The target was a DsrE/DsrF/TusD sulfur relay family protein from Undibacterium umbellatum.

Target sequence: MNALFILNAAPYGSELTYNGLRLAAALAKRQHNHVRVYLMGDAVNTANAHQKQLANHANLLPLLQELMGDVSGQVAACGSCMDVRGLQAEDMLGGIHRGTLEELADWSEWADKFMVF

Starting nanobody, numbered sequentially along the chain: EVQLQESGGGLVQAGGSLRLSCAASGRTSSILAMGWFRQAPGKEREFVAEIFLSSGITYYADSVKGRFTISRDNAKNTVYLQMNSLKPEDTAVYYCAAIDRYRGGYAYWGQGTQVTVSS

In silico complex, binder last:
């Protein structure tokens, strides 16, 4: 099954992106599942390499690392969403690339199921 | 239906190069993306590379990134896998596969071409 997760919610102050990522990670562990994650809006902040993990808060970093696995290009961050937030490519966690709307359209057609958080 | 035919496999020394081709025929207008997978004896089939035919956007397994390049010639309904700096670990049967807009996942597969990298 090809699954696309489009995440919009901020990584902190809402559980939406956290719940989206943990479902994506759970699906990715199953044989024959292929999972792609596209970060939009405030969710692009999830991939900021400079953020610090707070004690006793939901840990999003292991979920992202799990999804990136050993194949590049499975997690993308909306380029214009990064730009308006002052995020450059070098600010992003390794393995996460600057995505475009054309790529999201490709992934939307590729997906058997897609979910928006 | 879509048929896929691989070519270009063979025996090569470590550090060498090979170029694989995959020609698509039949109802090719339904193809969204084409990719390469490989399977070594006793191992599961693993993803190698993928290209979306409309955009030309490409994706690679980490084990081949920087060494392998997937490309397309839409006029010929053909994709290529340029494999450089080959290692014995790259020895496998290489399969071409296609994602169809009307059927989920990689719906079409070629018969495979053997690539053997000797040390």
């Amino acid at each position: 099954m090809n699954a696309l997760f489009i995440l919009n919610a901020a990584p902190y102050g809402s559980e939406l992106t956290y719940n989206g990522l943990r479902l994506a990670a759970a699906l990715a562990k199953r044989q024959h599942n292929h999972v792609r994650v596209y970060l939009m809006g405030d969710a692009v902040n999830t991939a900021n390499a400079h953020q610090k993990q707070l004690a006793n808060h939901a840990n999003l970093l292991p979920l992202l690392q799990e999804l990136m696995g050993d194949v590049s290009g499975q997690v993308a961050a909306c380029g214009s969403c990064m730009d308006v937030r002052g995020l450059q490519a070098e600010d992003m966690l390794g393995g996460i690339h600057r995505g475009t709307l054309e790529e999201l359209a490709d992934w939307s057609e590729w997906a058997d199921k897609f979910m928006v958080f | 239906e879509v048929q896929l035919q691989e070519s270009g496999g063979g025996l090569v020394q470590a550090g060498g190069s090979l170029r694989l081709s995959c020609a698509a025929s039949g109802r090719t207008s339904s193809i969204l993306a084409m990719g390469w997978f490989r399977q070594a004896p006793g191992k599961e089939r693993e993803f190698v590379a993928e290209i979306f035919l409309s955009s030309g956007i490409t994706y690679y397994a980490d084990s081949v990134k920087g060494r392998f390049t997937i490309s397309r010639d839409n006029a010929k309904n053909t994709v290529y896998l340029q494999m450089n700096s080959l290692k014995p670990e790259d020895t496998a049967v290489y399969y071409c596969a296609a994602i169809d807009r009307y059927r989920g996942g990689y719906a079409y597969w070629g018969q495979g071409t053997q690539v053997t990298v000797s040390s």

Every structure and outcome here came from a computer prediction, and nothing was measured in an assay.

## Step 1: Positions 52 and 59

F52N/Y59M was predicted to bind far worse than the starting design, and the model could not place it reliably. In the binder's CDR2, Phe52 had rested against the target's Arg36, Asp106, Trp107 and Trp110, while Tyr59 lay against Gly73 and Trp107 and hydrogen-bonded to Glu103 and Trp107. Losing both rings probably left this tryptophan-rich patch poorly covered.

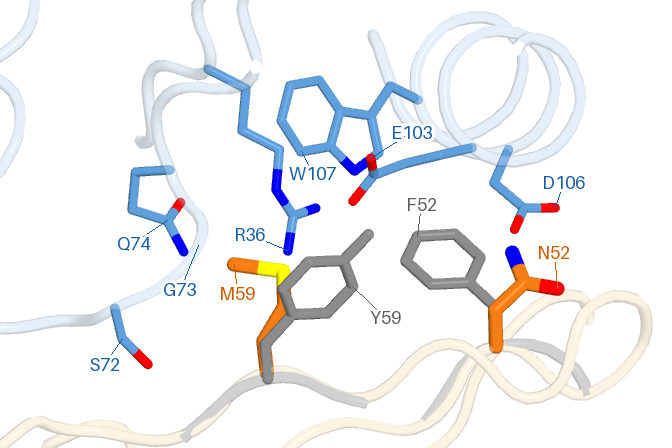
F52N/Y59M is overlaid on the earlier pose near Arg36, Glu103 and Trp107, with old side chains gray, new ones orange and target residues blue. Each close-up shows one of several predicted models, with close polar atoms joined by dashes; the discussion ignores those that don't recur across predictions.

## Step 2: Positions 101 and 105

R101V/G105K made binding less likely, by the model. In CDR3, the binder's Arg101 had formed a salt bridge with the target's Glu109, which the short, uncharged valine only grazed. Lys105 brushed the target's Asn2, as glycine had, but no longer Asp112. The lost charge pair may have outweighed new contacts elsewhere with the target's Trp110 and Asn2.

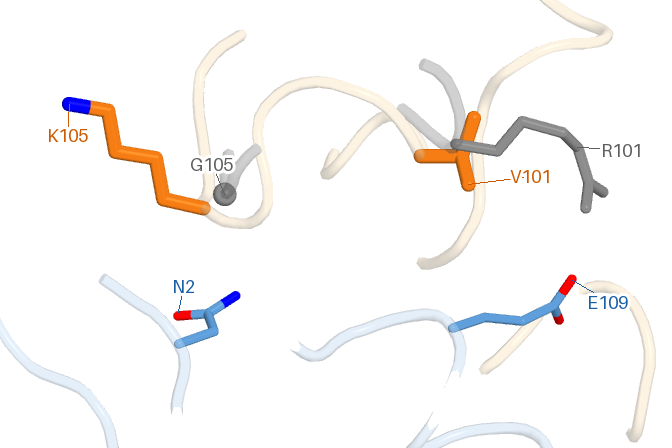
R101V/G105K is shown with the target's Asn2 and Glu109.

## Step 3: Positions 32 and 59

With L32Y/Y59V, the nanobody was predicted to bind much worse and had no dependable pose. Its CDR1 residue Leu32 had sat against the target's Glu109. A tyrosine there may have been too bulky, while valine at 59 could supply neither the ring nor the hydroxyl that had met the target's Trp107 and Glu103.

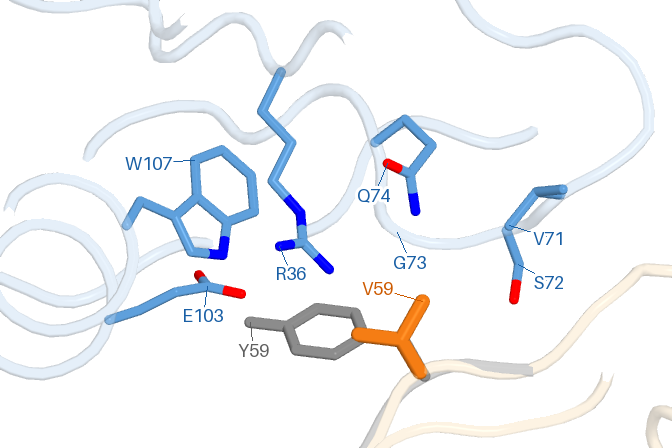
Y59V is overlaid on the earlier pose near the target's Gly73, Glu103 and Trp107.

## Step 4: Position 57

I57T alone was predicted to bind worse. The binder's Ile57, in CDR2, had leaned on the target's Glu103, whereas threonine kept no lasting contact. Glutamate has a nonpolar stem beneath its charged tip, and the smaller, more polar threonine probably could not cover it.

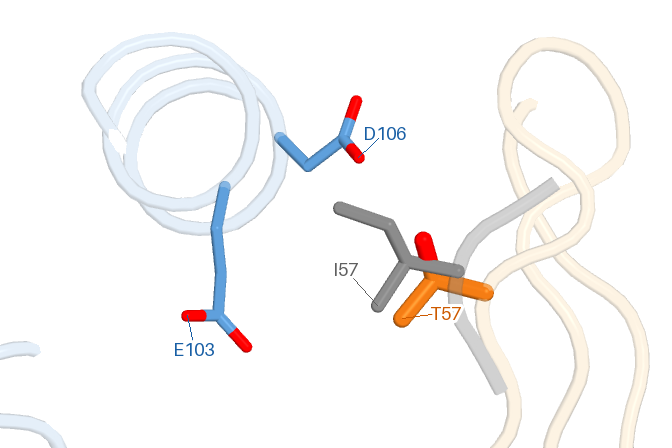
I57T is shown beside the target's Glu103 and Asp106.

## Step 5: Positions 59 and 101

The model rated Y59F/R101T far less likely to bind and found no convincing placement. Phenylalanine kept the ring of the binder's Tyr59 but lacked the hydroxyl for bonding to the target's Glu103 and Trp107. Threonine could not replace the salt bridge to the target's Glu109. Either loss, or both, could have been responsible.

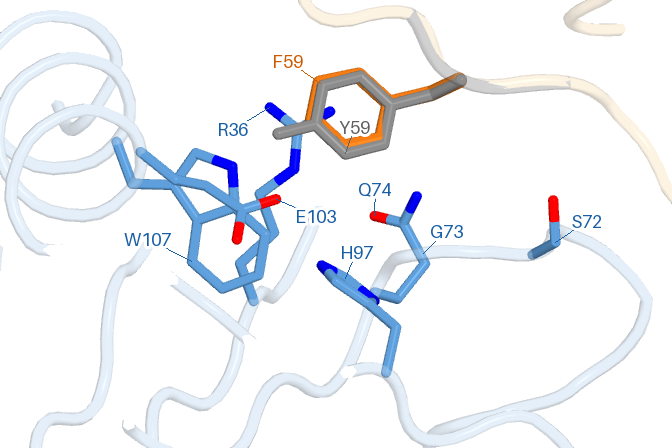
Y59F is overlaid on the earlier pose near the target's Arg36, Glu103 and Trp107.

## Step 6: Positions 32 and 54

L32I/S54R was predicted to bind better and replaced the starting design as the current lead. The binder's Ile32 met the target's Glu109 just as leucine had, and neither serine nor arginine at CDR2 position 54 made a persistent contact. Elsewhere, the binder's Lys65 gained a hydrogen bond to the target's Ser72. Contacts at the edited sites did not explain the gain.

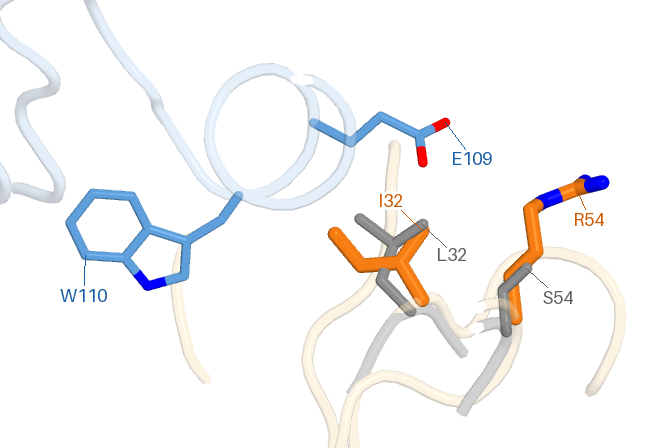
L32I/S54R is shown with the target's Glu109 and Trp110.

## Step 7: Positions 50 and 105

Adding E50F/G105S gave a design predicted to bind far worse than the current lead, with its position on the target uncertain. The binder's Glu50, in CDR2, had formed a salt bridge with the target's Arg36, which phenylalanine could not do. Serine also put a side chain where the binder's Gly105 had skimmed the target's Asn2 and Asp112.

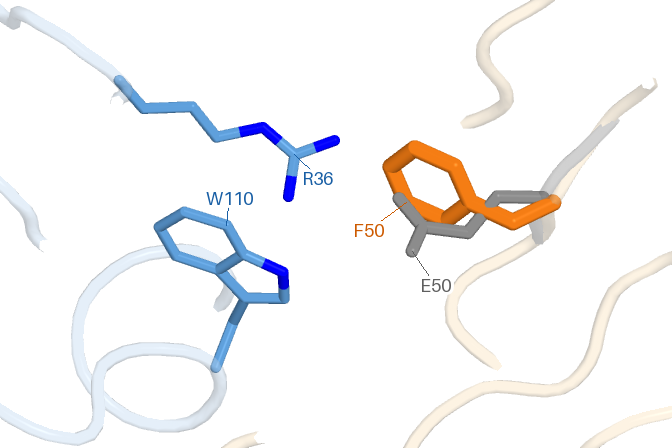
E50F is overlaid on the earlier pose beside the target's Arg36 and Trp110.

## Step 8: Positions 99 and 103

I99V/R103P, both in CDR3, was more likely to bind, by the model, and became the current lead. The binder's Val99 kept isoleucine's contact with the target's Trp110, and Pro103 lightly touched the target's Asp112, where arginine had made no stable contact. The binder's Phe37 and Tyr106 now reached the target's His34, and its Phe52 regained Arg36. A smaller side chain and a stiffer loop may together have improved the seating.

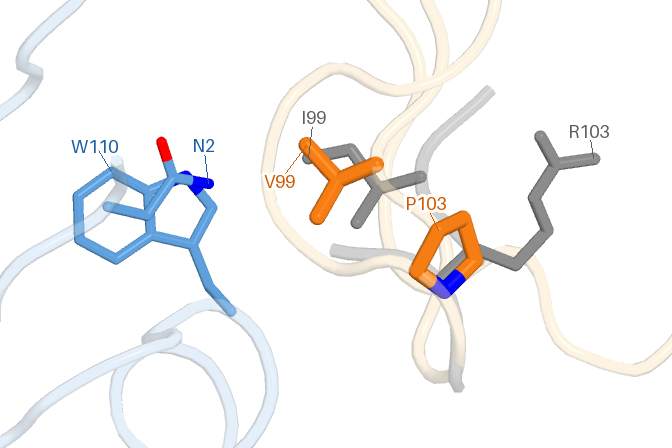
I99V/R103P is shown with the target's Asn2 and Trp110.

## Step 9: Positions 52 and 59

F52N/Y59F was predicted to bind far worse than the current lead, and no trustworthy pose emerged. Keeping a ring at binder position 59 was therefore not enough in this pairing. Asparagine offered little to replace Phe52 against the target's Trp107 and Trp110, and the hydroxyl that had bonded to its Glu103 was gone too.

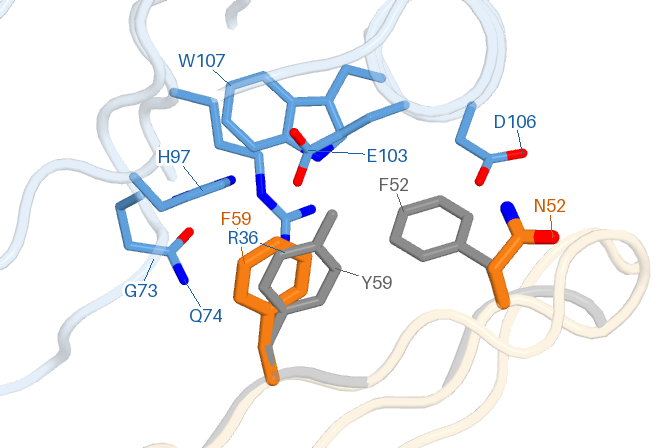
F52N/Y59F is overlaid on the earlier pose near the target's Arg36, Glu103, Asp106 and Trp107.

## Step 10: Positions 32 and 99

I32L/V99I restored two starting residues and was predicted to bind worse. The binder's Leu32 still met the target's Glu109, but Ile99 only skimmed Trp110. The binder also lost the contacts of Phe37 and Tyr106 with the target's His34, and the backbone hydrogen bond from Gly105 to the target's Asp112. Isoleucine's extra carbon may have shifted CDR3, though it was not tested alone.

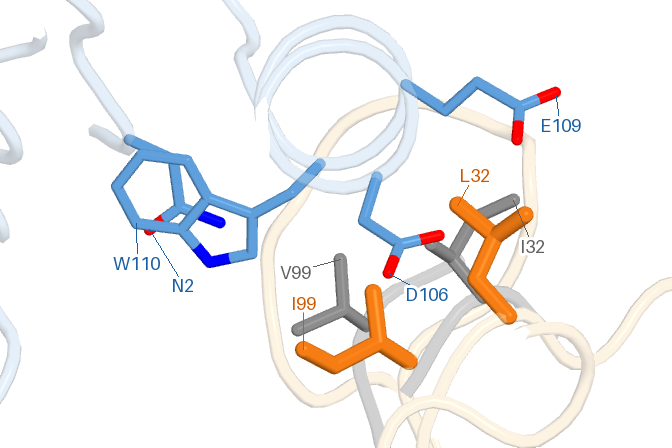
I32L/V99I is shown with the target's Asn2, Asp106, Glu109 and Trp110.

## Step 11: Position 99

By the model, V99Y was less likely to bind. The binder's Tyr99 kept contact with the target's Trp110 and added hydrogen bonds to that residue's backbone and to Asn2. The binder's Ile32 and Arg101 gained packing too, yet the links to the target's His34 and Asp112 vanished as in step 10. The large ring apparently bought local contacts at the expense of the wider fit.

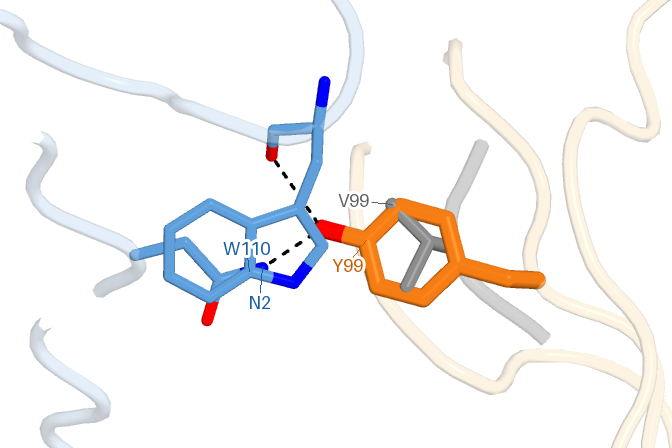
V99Y is shown beside the target's Asn2 and Trp110.

## Step 12: Positions 55 and 105

S55K/G105V was predicted to bind much worse, and the model could not settle on a pose. In CDR2, the binder's Ser55 had nestled against the target's Glu102 and hydrogen-bonded to Asp106. Lysine suited those acids in charge but may have been too long. Valine could also have distorted the backbone through which the binder's Gly105 bonded to the target's Asp112.

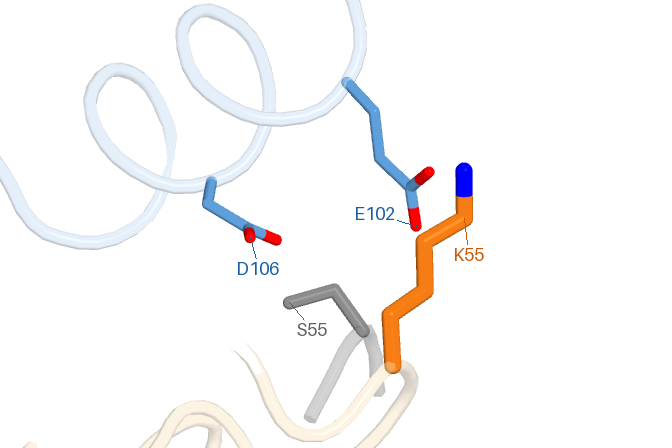
S55K is overlaid on the earlier pose beside the target's Glu102 and Asp106.

## Step 13: Positions 57 and 99

The I57Y/V99I variant was predicted to bind worse. The binder's Tyr57 kept contact with the target's Glu103, reached Glu102 and hydrogen-bonded to Thr100, while its Tyr60 backbone bonded to the target's Ser72. However, Ile99 again only grazed the target's Trp110, and links to its His34, Arg36 and Asp112 were lost. The resemblance to step 10 suggested Ile99 as the cause and left the value of Tyr57 open.

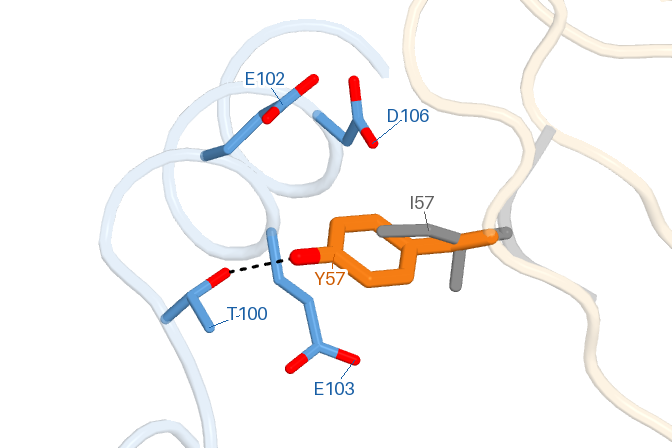
I57Y is shown with the target's Thr100, Glu102, Glu103 and Asp106.

## Step 14: Position 32

I32A was predicted to bind better and was carried forward as the current lead. The binder's Ala32 had only slight contact with the target's Glu109, but its Arg101 now lay against that glutamate. The binder's Glu50 gained a hydrogen bond to the target's Trp110, and framework Glu44 reached the target's Gln31. Although the binder's Gly105 let go of Asp112 and its Tyr106 of His34, removing bulk seemed to let other residues settle in.

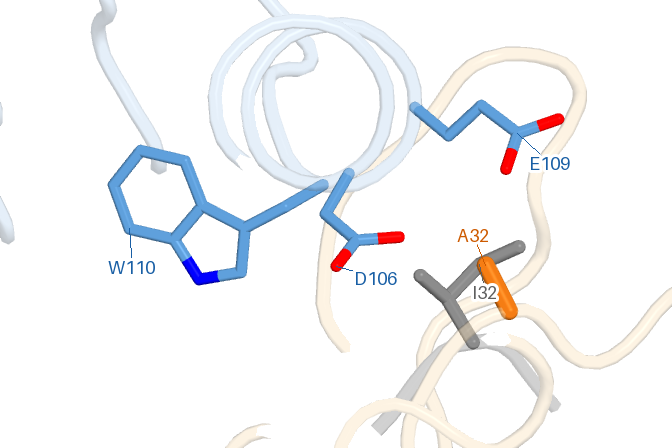
I32A is shown with the target's Asp106, Glu109 and Trp110.

## Step 15: Positions 57 and 99

I57V/V99L was far less likely to bind, by the model, which could not place it with confidence. Valine shortened the binder side chain that had covered the target's Glu103, as threonine had in step 4. Leucine added bulk beside the target's Trp110, where isoleucine and tyrosine had also accompanied setbacks. Both edits may have contributed.

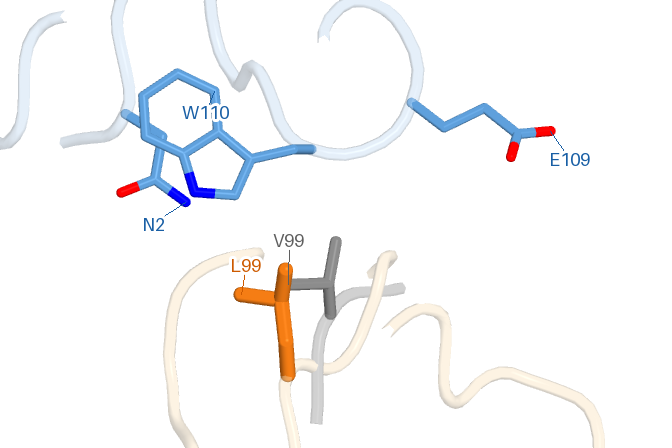
V99L is overlaid on the earlier pose near the target's Asn2, Glu109 and Trp110.

## Step 16: Position 104

G104A added just a methyl group to CDR3, yet was predicted to bind far worse. The binder's Gly104 had skimmed the target's Glu109, Trp110, Ala111 and Asp112, whereas alanine pressed against Asp112 alone. The binder's Gly105 lost its backbone hydrogen bond to the target's Trp110, and its Glu44 lost Gln31. The loop probably needed glycine's small size or backbone freedom.

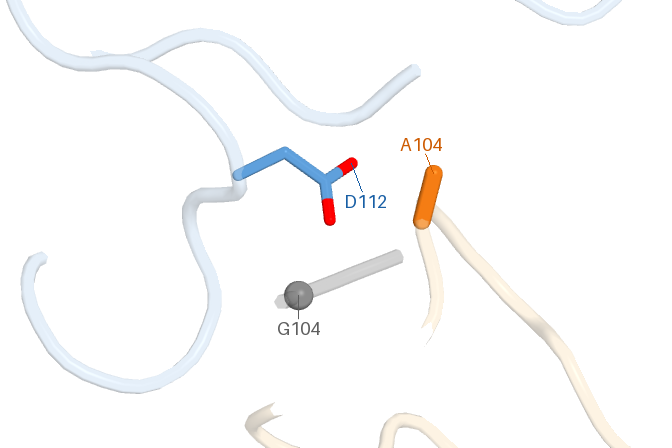
G104A is shown beside the target's Asp112, with the old binder overlaid on the new pose.

## Step 17: Position 101

With R101N, the nanobody was predicted to bind worse. Its Asn101 still lay against the target's Glu109, and Ala32 made firmer contact there, but the salt bridge was gone. This single edit suggested that the charge pair mattered beyond simple packing, in keeping with steps 2 and 5.

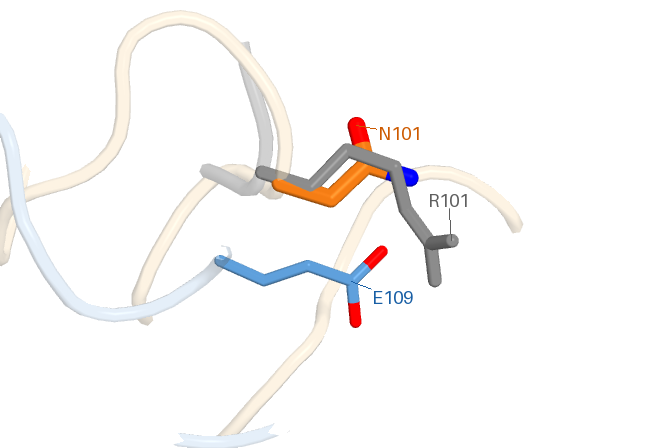
R101N is shown beside the target's Glu109.

## Step 18: Positions 59 and 105

Y59S/G105Y left the binder much less likely to bind, by the model, and without a reliable pose. Serine kept a hydroxyl but lacked the reach of Tyr59, which had touched the target's Arg36 and Gly73 and bonded to Glu103 and Trp107. Tyrosine at binder position 105 may also have crowded the close backbone pairing with the target's Trp110.

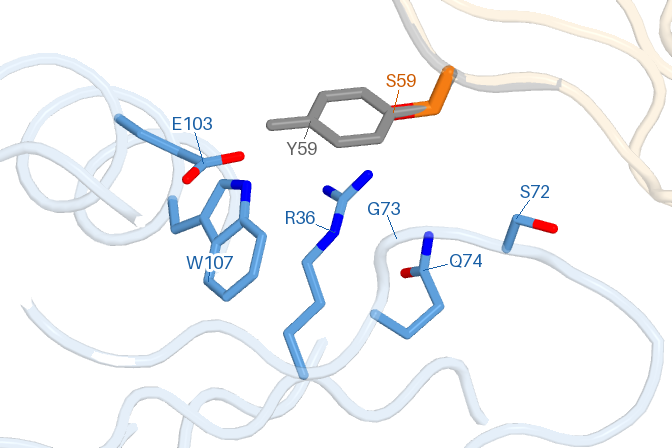
Y59S is overlaid on the earlier pose near the target's Arg36, Gly73, Glu103 and Trp107.

## What the predictions favored

The best design came from step 14 and carried L32A/S54R/I99V/R103P relative to the start. It was predicted to bind far better than the starting nanobody, with a confidently modelled interface.

Final sequence: EVQLQESGGGLVQAGGSLRLSCAASGRTSSIAAMGWFRQAPGKEREFVAEIFLRSGITYYADSVKGRFTISRDNAKNTVYLQMNSLKPEDTAVYYCAAVDRYPGGYAYWGQGTQVTVSS

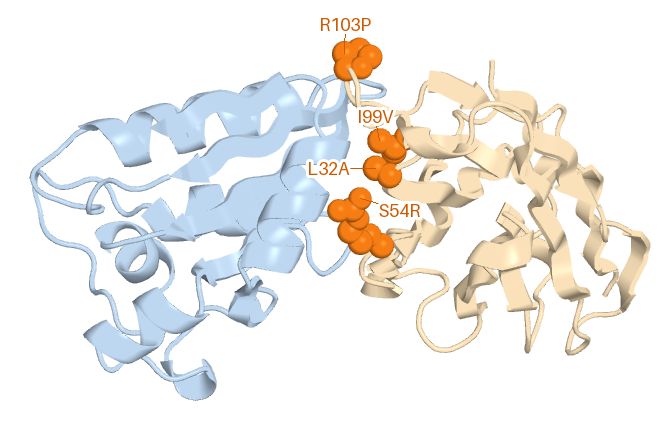
The whole final complex is shown with the target pale blue, the binder pale orange and the side chains that differ from the start as orange spheres.

The predictions favored aromatic cover for the target's Trp107 and Trp110, supplied by the binder's Phe52 and Tyr59, with the tyrosine also hydrogen-bonding to Glu103. Every variant replacing either ring fared far worse, although each carried two edits. Opposite charges completed this core: the binder's Glu50 paired with the target's Arg36, and its Arg101 with the target's Glu109.

Around the core, the favored binder kept a small, polar Ser55 at the target's Asp106 and a nonpolar Ile57 over Glu103. Its framework contributed too, with Glu44 at the target's Gln31, Phe47 at Val71, and Asp62 along Asp70 to Ser72.

Near the target's Glu109 to Asp112, the model preferred compact binder residues: alanine at 32, valine at 99, and glycine at 104 and, less certainly, 105. Arg54 and Pro103 arrived in improved pairs, so their own contributions remained unknown. The predictions argued against stripping the CDR2 rings, breaking the salt bridges, shortening Ile57 or adding bulk at 99 and 104, even where a larger side chain made new contacts.